# Designing a minibinder for bacterial methylated-DNA--protein-cysteine methyltransferase

Target sequence: MHPDIDQQDILCRTISSPIGDLVLYADADHLFAIDSISGDHRIRPGRHDENRVLIEAERQLRAYFAGRLQVFDLPLLPAGTDFQLAVWQAMRGIAYGAVLTYGELAALVGGRNKARAVGQAANRNPLLIVIPCHRVIGSDGRLVGFGAGIAIKDLLLRHERGEKVWPPAP

Starting binder sequence: SLLERAERELRRVERRARRNPSLSLLNQIAIAGQFAVKAAFLGDERVFRILLKRIEFLAELDPNLRIFARQFRRFYEEKFRQ

Predicted starting complex, target first:
């Protein structure tokens, strides 16, 4: 949690998506988290409500799933260690439809010998999809290390390659 | 215009780089890449090429960033040269 953020100012909103329900967390100025619901075991501070940031994040996520948006433009403020923040920022450089290996990502943030630590940081990504941890793969092309599950990672990558992997949004 | 927005954002990041150079080149490539992808999906090959040249220039300043130049060159070829 960012130390300057009052937890009572954090709002959350659950939206449906082709990969299941997503829970978005924001204050008036920044988006902090996008979680995939795989039950009810992830708990973050936040009141169920809406604001401009949550409304815009939902709009862009819907456009992304529809294939109409390839680059998110949202005010992000993820919380993490300096190393985590560096890894997440490097992942934002991976283009829509492209991938890097964990070793290649590690080279950007401290050396190829940090691939395991980079994988752990990528798995801790607080902003699913918007920070594209699904675009990071194993050196042999295998889909490994994804907090929302390997099946979802595969669907996101196929979607970004132009495959029709879910029905069109209304 | 999209190019004017890209140039404005890149100048903003470049000014901040003087205070935190360790992230500067990566942030500039990320911004240029994001606008290049937007240009590609709008069918704007000219703007893409301008941003690609910028990405390639930035990538020559740090060998670890050359992977991004190669990715965006490949993206360009697949989007505009098929």
């Amino acid at each position: 949690m960012h130390p300057d953020i009052d937890q009572q100012d954090i709002l959350c909103r659950t939206i449906s998506s082709p990969i299941g329900d997503l829970v978005l967390y924001a204050d008036a100025d920044h988006l902090f988290a996008i979680d995939s619901i795989s039950g009810d075991h992830r708990i973050r501070p936040g009141r169920h409500d809406e604001n401009r940031v949550l409304i815009e994040a939902e709009r862009q996520l819907r456009a992304y799933f529809a294939g109409r948006l390839q680059v998110f433009d949202l005010p992000l403020l993820p919380a993490g260690t300096d190393f985590q923040l560096a890894v997440w920022q490097a992942m934002r450089g991976i283009a829509y439809g492209a991938v890097l290996t964990y070793g290649e990502l590690a080279a950007l943030v401290g050396g190829r010998n940090k691939a395991r630590a980079v994988g752990q940081a990528a798995n801790r990504n607080p902003l699913l999809i918007v920070i594209p941890c699904h675009r990071v793969i194993g050196s042999d092309g295998r889909l490994v290390g994804f907090g929302a599950g390997i099946a979802i990672k595969d669907l996101l990558l196929r979607h970004e390659r132009g495959e029709k992997v879910w029905p069109p949004a209304p | 215009s999209l190019l004017e927005r890209a140039e404005r954002e890149l100048r903003r990041v470049e000014r901040r780089a003087r205070r935190n150079p360790s992230l500067s080149l990566l942030n500039q490539i990320a911004i240029a890449g994001q606008f290049a992808v937007k240009a590609a999906f709008l069918g704007d090959e000219r703007v893409f090429r301008i941003l690609l040249k910028r990405i390639e220039f930035l990538a020559e300043l740090d060998p670890n960033l050359r992977i991004f130049a190669r990715q965006f060159r490949r993206f360009y070829e697949e989007k505009f040269r098929q």

All structures and outcomes here are computed predictions, and none has been confirmed by experiment.

## Step 1: I67N

Binder I67, in helix 4, rests against target L100. Replacing it with asparagine is predicted to weaken binding greatly, and the mutation is dropped. The variant cannot be placed reliably on the target, probably because a polar amide is a poor partner for leucine.

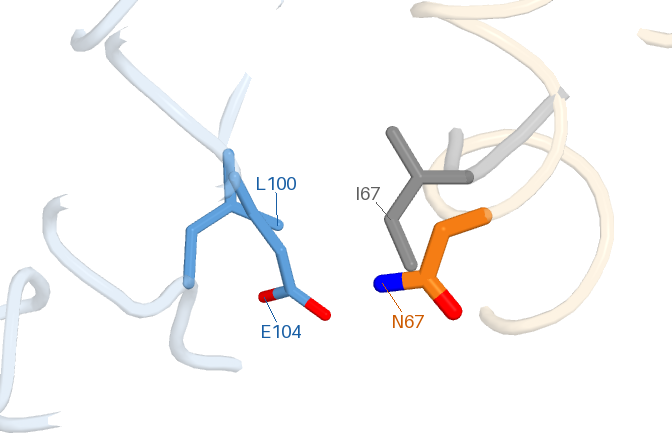
Binder I67N laid onto the earlier pose near target L100 and E104, with the old side chain gray, the new one orange and target residues blue. In every panel, a dashed line is a polar contact in that particular model; some don't hold up in repeat predictions, and the text doesn't count them.

## Step 2: V37T/F72Y

Binder V37, in helix 2, contacts target V71, while binder F72, in helix 4, contacts target A95. The double mutant ranks far higher and becomes the best design so far. Both new residues keep the same partners. Each adds a hydroxyl, but the contacts do not explain the gain, and this step cannot separate the two.

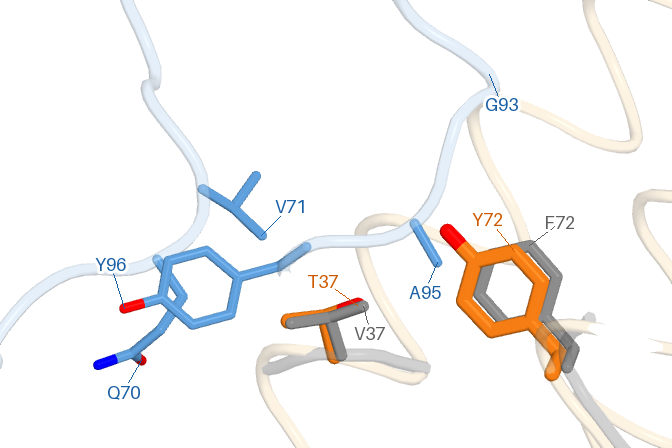
Binder V37T/F72Y with target Q70, V71, G93, A95 and Y96.

## Step 3: F41I

Binder F41, in helix 2, lies against target Q70 and Y96. With isoleucine here, the design is predicted to bind far worse, so F41 stays. No dependable complex emerges. A shorter, β-branched side chain may fail to reach across this target loop surface.

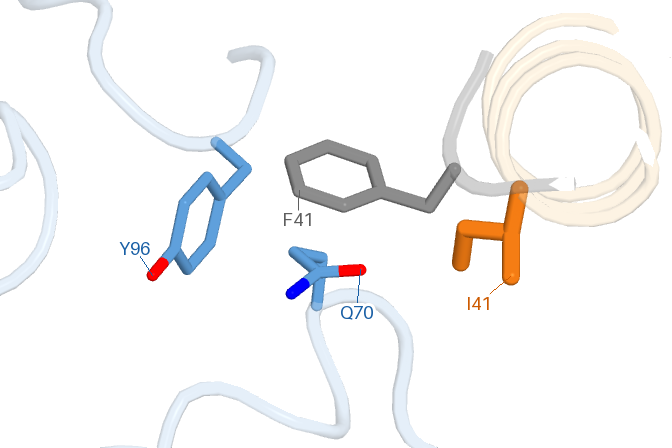
Binder F41I beside target Q70 and Y96.

## Step 4: N64I/Y72H

In binder helix 4, N64 hydrogen-bonds to the backbone of target A107, and Y72 contacts target A95. The pair of mutations is expected to hurt badly and is discarded.

I64 meets target A107 and L108 but has no side-chain hydrogen-bond donor. H72 only grazes target A95, and binder Q71 loses its hydrogen bond to that residue's backbone. Either mutation could be responsible.

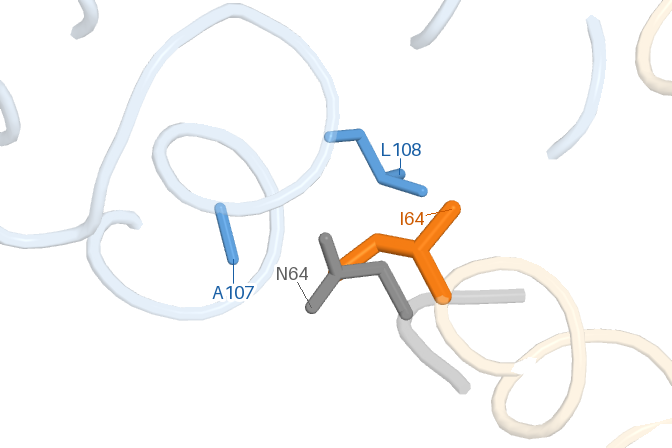
Binder N64I beside target A107 and L108.

## Step 5: F68Y

Binder F68, in helix 4, sits against target G93, I94, L100 and L108. Tyrosine is predicted to strengthen binding, giving a new best design so far.

Its ring retains target G93, I94 and L108, and it hydrogen-bonds to the backbone of target A90. That bond plausibly outweighs losing both the ring's contact with target L100 and binder N64's bond to target A107. Binder L26 also picks up target Q89.

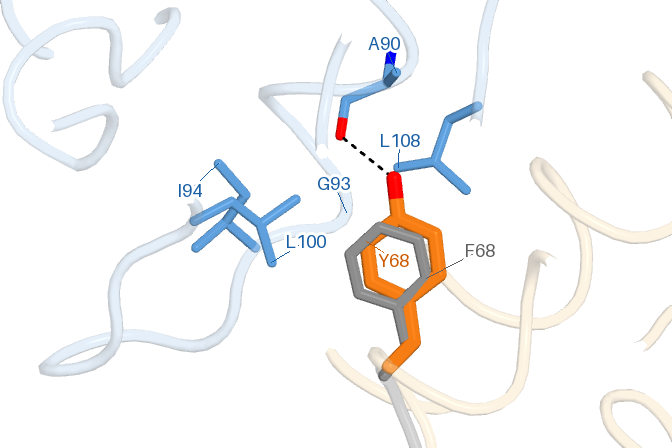
Binder F68Y among target A90, G93, I94, L100 and L108.

## Step 6: Y72F

Binder Y72 rests on target A95. The return to phenylalanine is inferior by the score, so tyrosine remains. F72 still contacts target A95, which points to the hydroxyl as the useful feature. It also suggests that F72Y supplied at least part of the gain in step 2.

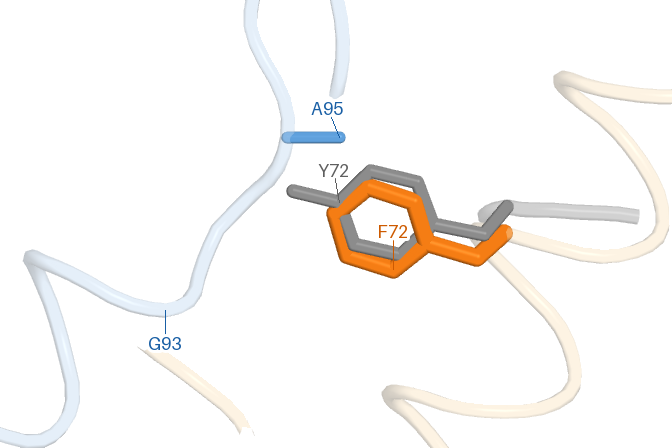
Binder Y72F near target G93 and A95.

## Step 7: N64I/Y68H

Binder N64 now only brushes target A107 and L108. Binder Y68 bonds to the target A90 backbone and contacts target G93, I94 and L108. This variant ranks lower and is set aside.

I64 meets target A107, while H68 keeps the hydrogen bond but loses target I94. The smaller, more polar ring may fill this site less well, although I64 could share the blame.

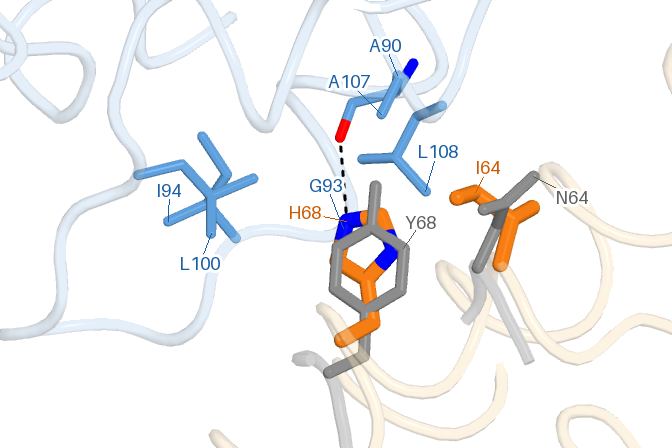
Binder N64I/Y68H with target A90, G93, I94, L100, A107 and L108.

## Step 8: R18K/S22L

Neither binder R18, in helix 1, nor binder S22, in helix 2, has a lasting target contact. The double mutant is predicted to bind better and becomes the best design so far.

K18 stays off the interface, and L22 skims target L108 and V109. Binder L23 gains target Q89, binder A30 gains target R92, and binder N64 recovers its bond to target A107. The binder may settle more closely overall, but neither mutation can be credited alone.

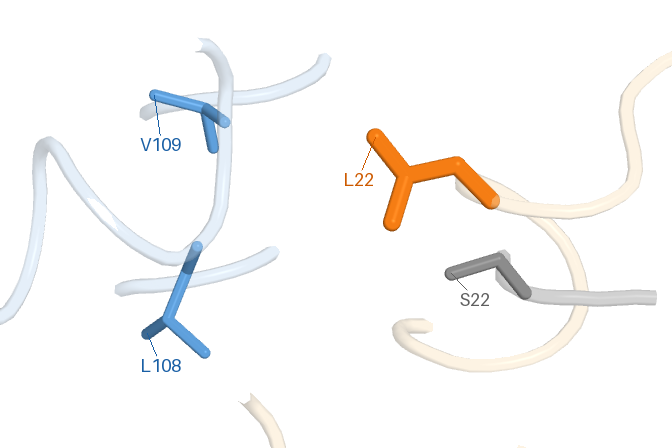
Binder S22L near target L108 and V109.

## Step 9: Y68D/Q71I

Binder Y68 bonds to the target A90 backbone amid target G93, I94 and L108. Binder Q71, also in helix 4, hydrogen-bonds to the backbones of target A95 and V99 and contacts target A98. Changing both is predicted to weaken binding sharply, and neither mutation is kept.

The variant has no trustworthy placement. Aspartate brings charge to a nonpolar patch and isoleucine removes a hydrogen-bonding amide, so either could be costly.

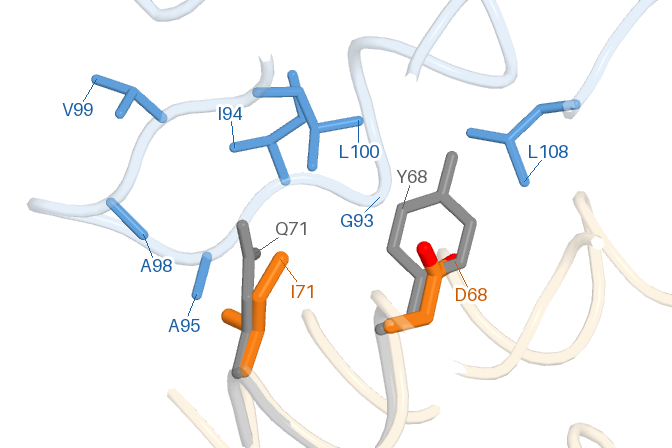
Binder Y68D/Q71I laid onto the earlier pose near target G93, I94, A95, A98, V99, L100 and L108.

## Step 10: T37V

Binder T37 contacts target V71. Restoring valine leaves the ranking essentially unchanged, so T37 stays. The similarly shaped V37 keeps the same partner, and added contacts elsewhere with target A86 and A95 bring no evident benefit. The threonine hydroxyl seems dispensable, further implicating F72Y in step 2.

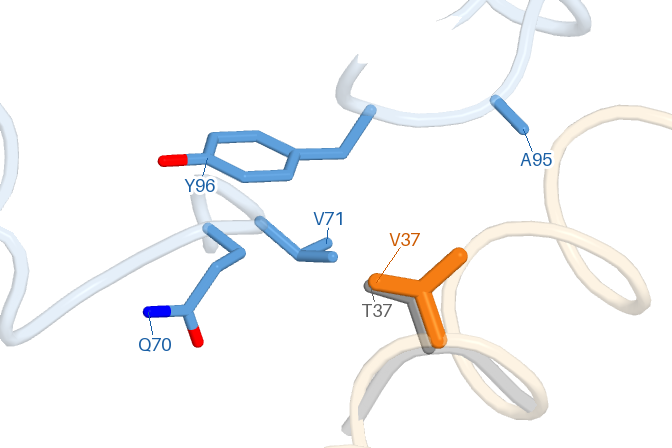
Binder T37V near target Q70, V71, A95 and Y96.

## Step 11: K79S

Binder K79, in helix 4, makes no persistent contact with the target. Serine is expected neither to help nor to hurt appreciably and is not adopted. It makes no persistent contact either, which probably explains the indifference.

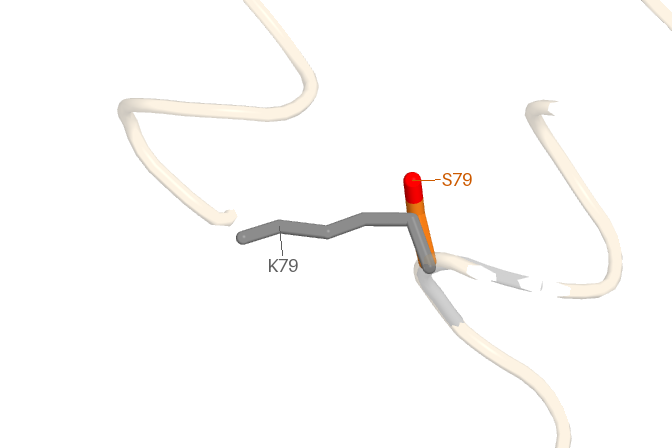
Binder K79S, with no target residue close enough to draw.

## Step 12: T37M/Y68L

Binder T37 meets target V71, while binder Y68 bonds to target A90 and lies against target G93, I94 and L108. The variant is far inferior by the score and is rejected.

M37 retains target V71. L68 keeps target I94 and L108 but loses target G93 and the hydrogen bond, suggesting that hydrophobicity alone is insufficient, though the bulkier M37 may also contribute. Binder K38 gains a salt bridge with target D73, while binder F41 loses target Y96.

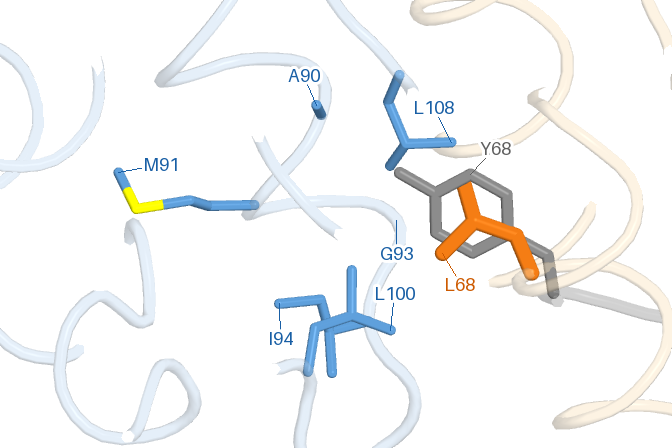
Binder Y68L among target A90, M91, G93, I94, L100 and L108.

## Step 13: L65I/F75Y

In binder helix 4, L65 grazes target L108 and F75 grazes target A95. Together these mutations are expected to hurt, and they are not carried forward.

I65 contacts target L108 more fully, while Y75 lightly touches target Q70. Again the salt bridge from binder K38 to target D73 appears as binder F41 loses target Y96, perhaps reflecting a less favorable seating of helix 2.

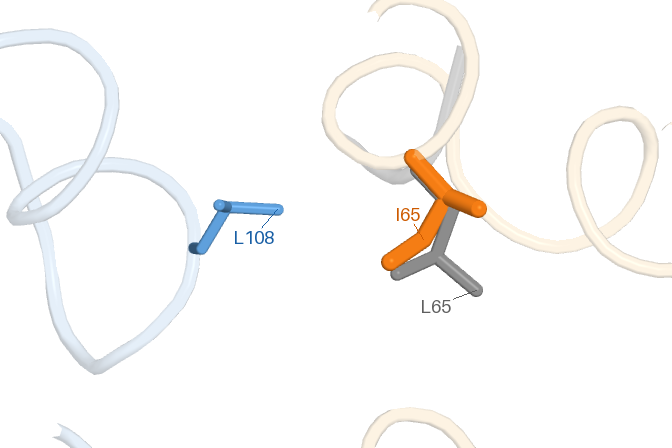
Binder L65I beside target L108.

## Step 14: K38E/Q71E

Binder K38, in helix 2, contacts target V71. Binder Q71 bonds to the target A95 and V99 backbones and touches target A98. The variant ranks far lower and is dropped.

Its position on the target becomes uncertain. E38 might repel target D73, while E71 cannot donate hydrogen bonds to backbone carbonyls as glutamine can. The two effects are not separated.

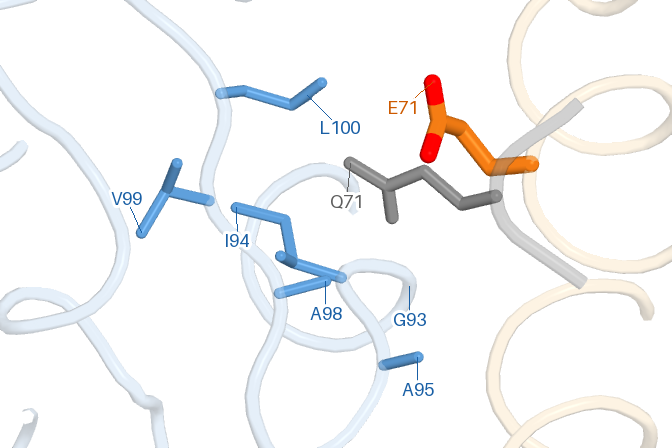
Binder Q71E near target G93, I94, A95, A98, V99 and L100.

## Step 15: I29H/F41Q

In binder helix 2, I29 brushes target G93, and F41 contacts target Q70 and Y96. The double mutant is predicted to bind about equally well, so the best design so far stands.

H29 hydrogen-bonds to the target G93 backbone, and Q41 to the backbones of target R68 and Q70. These gains may offset lost contacts with target Q89, R92 and Y96 and the lost bond from binder Y72 to target G93. At least alongside H29, binder position 41 need not be aromatic.

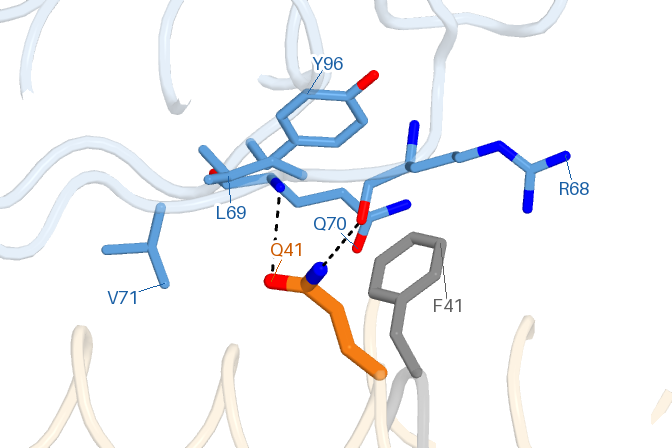
Binder F41Q near target R68, L69, Q70, V71 and Y96.

## Step 16: L26Q/Q34T

In binder helix 2, L26 rests on target Q89 and A90, and Q34 on target V71. This pair is predicted to bind much worse and is discarded.

T34 keeps target V71, but Q26 trades the leucine's contacts for a hydrogen bond to the target L108 backbone. The salt bridge to target D73 returns, while contacts with target R92, Y96 and A107 disappear. Lost nonpolar packing is a plausible cause, although neither mutation is tested alone.

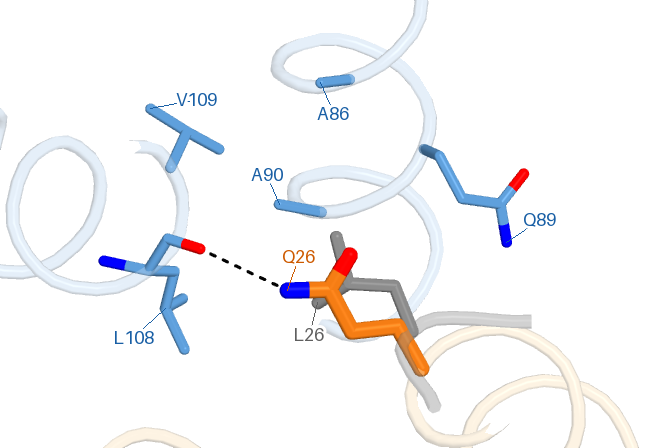
Binder L26Q near target A86, Q89, A90, L108 and V109.

## The final design

The best design overall comes from step 8 and carries R18K/S22L/V37T/F68Y/F72Y. It ranks far higher than the starting binder, and its interface is predicted with confidence.

Final binder sequence: SLLERAERELRRVERRAKRNPLLSLLNQIAIAGQFATKAAFLGDERVFRILLKRIEFLAELDPNLRIYARQYRRFYEEKFRQ

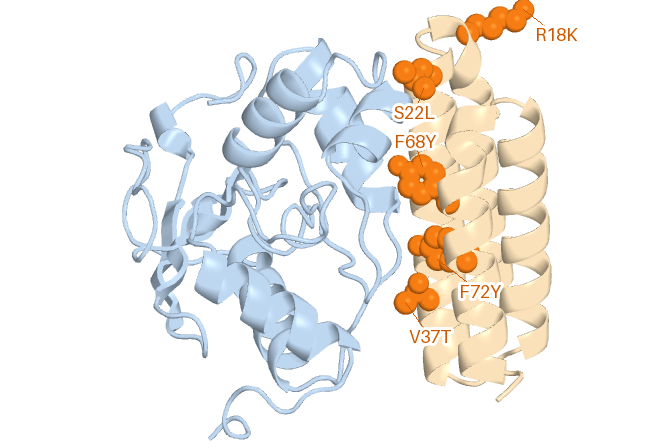
The final complex, with the target pale blue, the binder pale orange and side chains that differ from the start as orange spheres.

## What this target wants from a binder

On binder helix 4, the predictions favor nonpolar I67 against target L100 and tyrosines at positions 68 and 72. Both tyrosines combine ring packing with a hydrogen bond to the target backbone, at A90 and G93 respectively. The amides of binder N64 and Q71 also bond to backbone and appear worth keeping, though they were changed only in pairs.

On binder helix 2, the models place L23, L26, N27 and A30 along target Q89, A90 and R92, with Q34, T37 and K38 around target V71. Binder position 37 accepts threonine or valine. Position 41 suits phenylalanine, or glutamine together with H29. R18K/S22L is favored as a pair.

The predictions argue against asparagine at binder position 67 and isoleucine at 41. Evidence from paired mutations also discourages smaller residues at 68, a polar residue at 26, and acidic residues at 38, 68 or 71. A salt bridge to target D73 is no sign of progress by itself, since every variant that gains it ranks lower.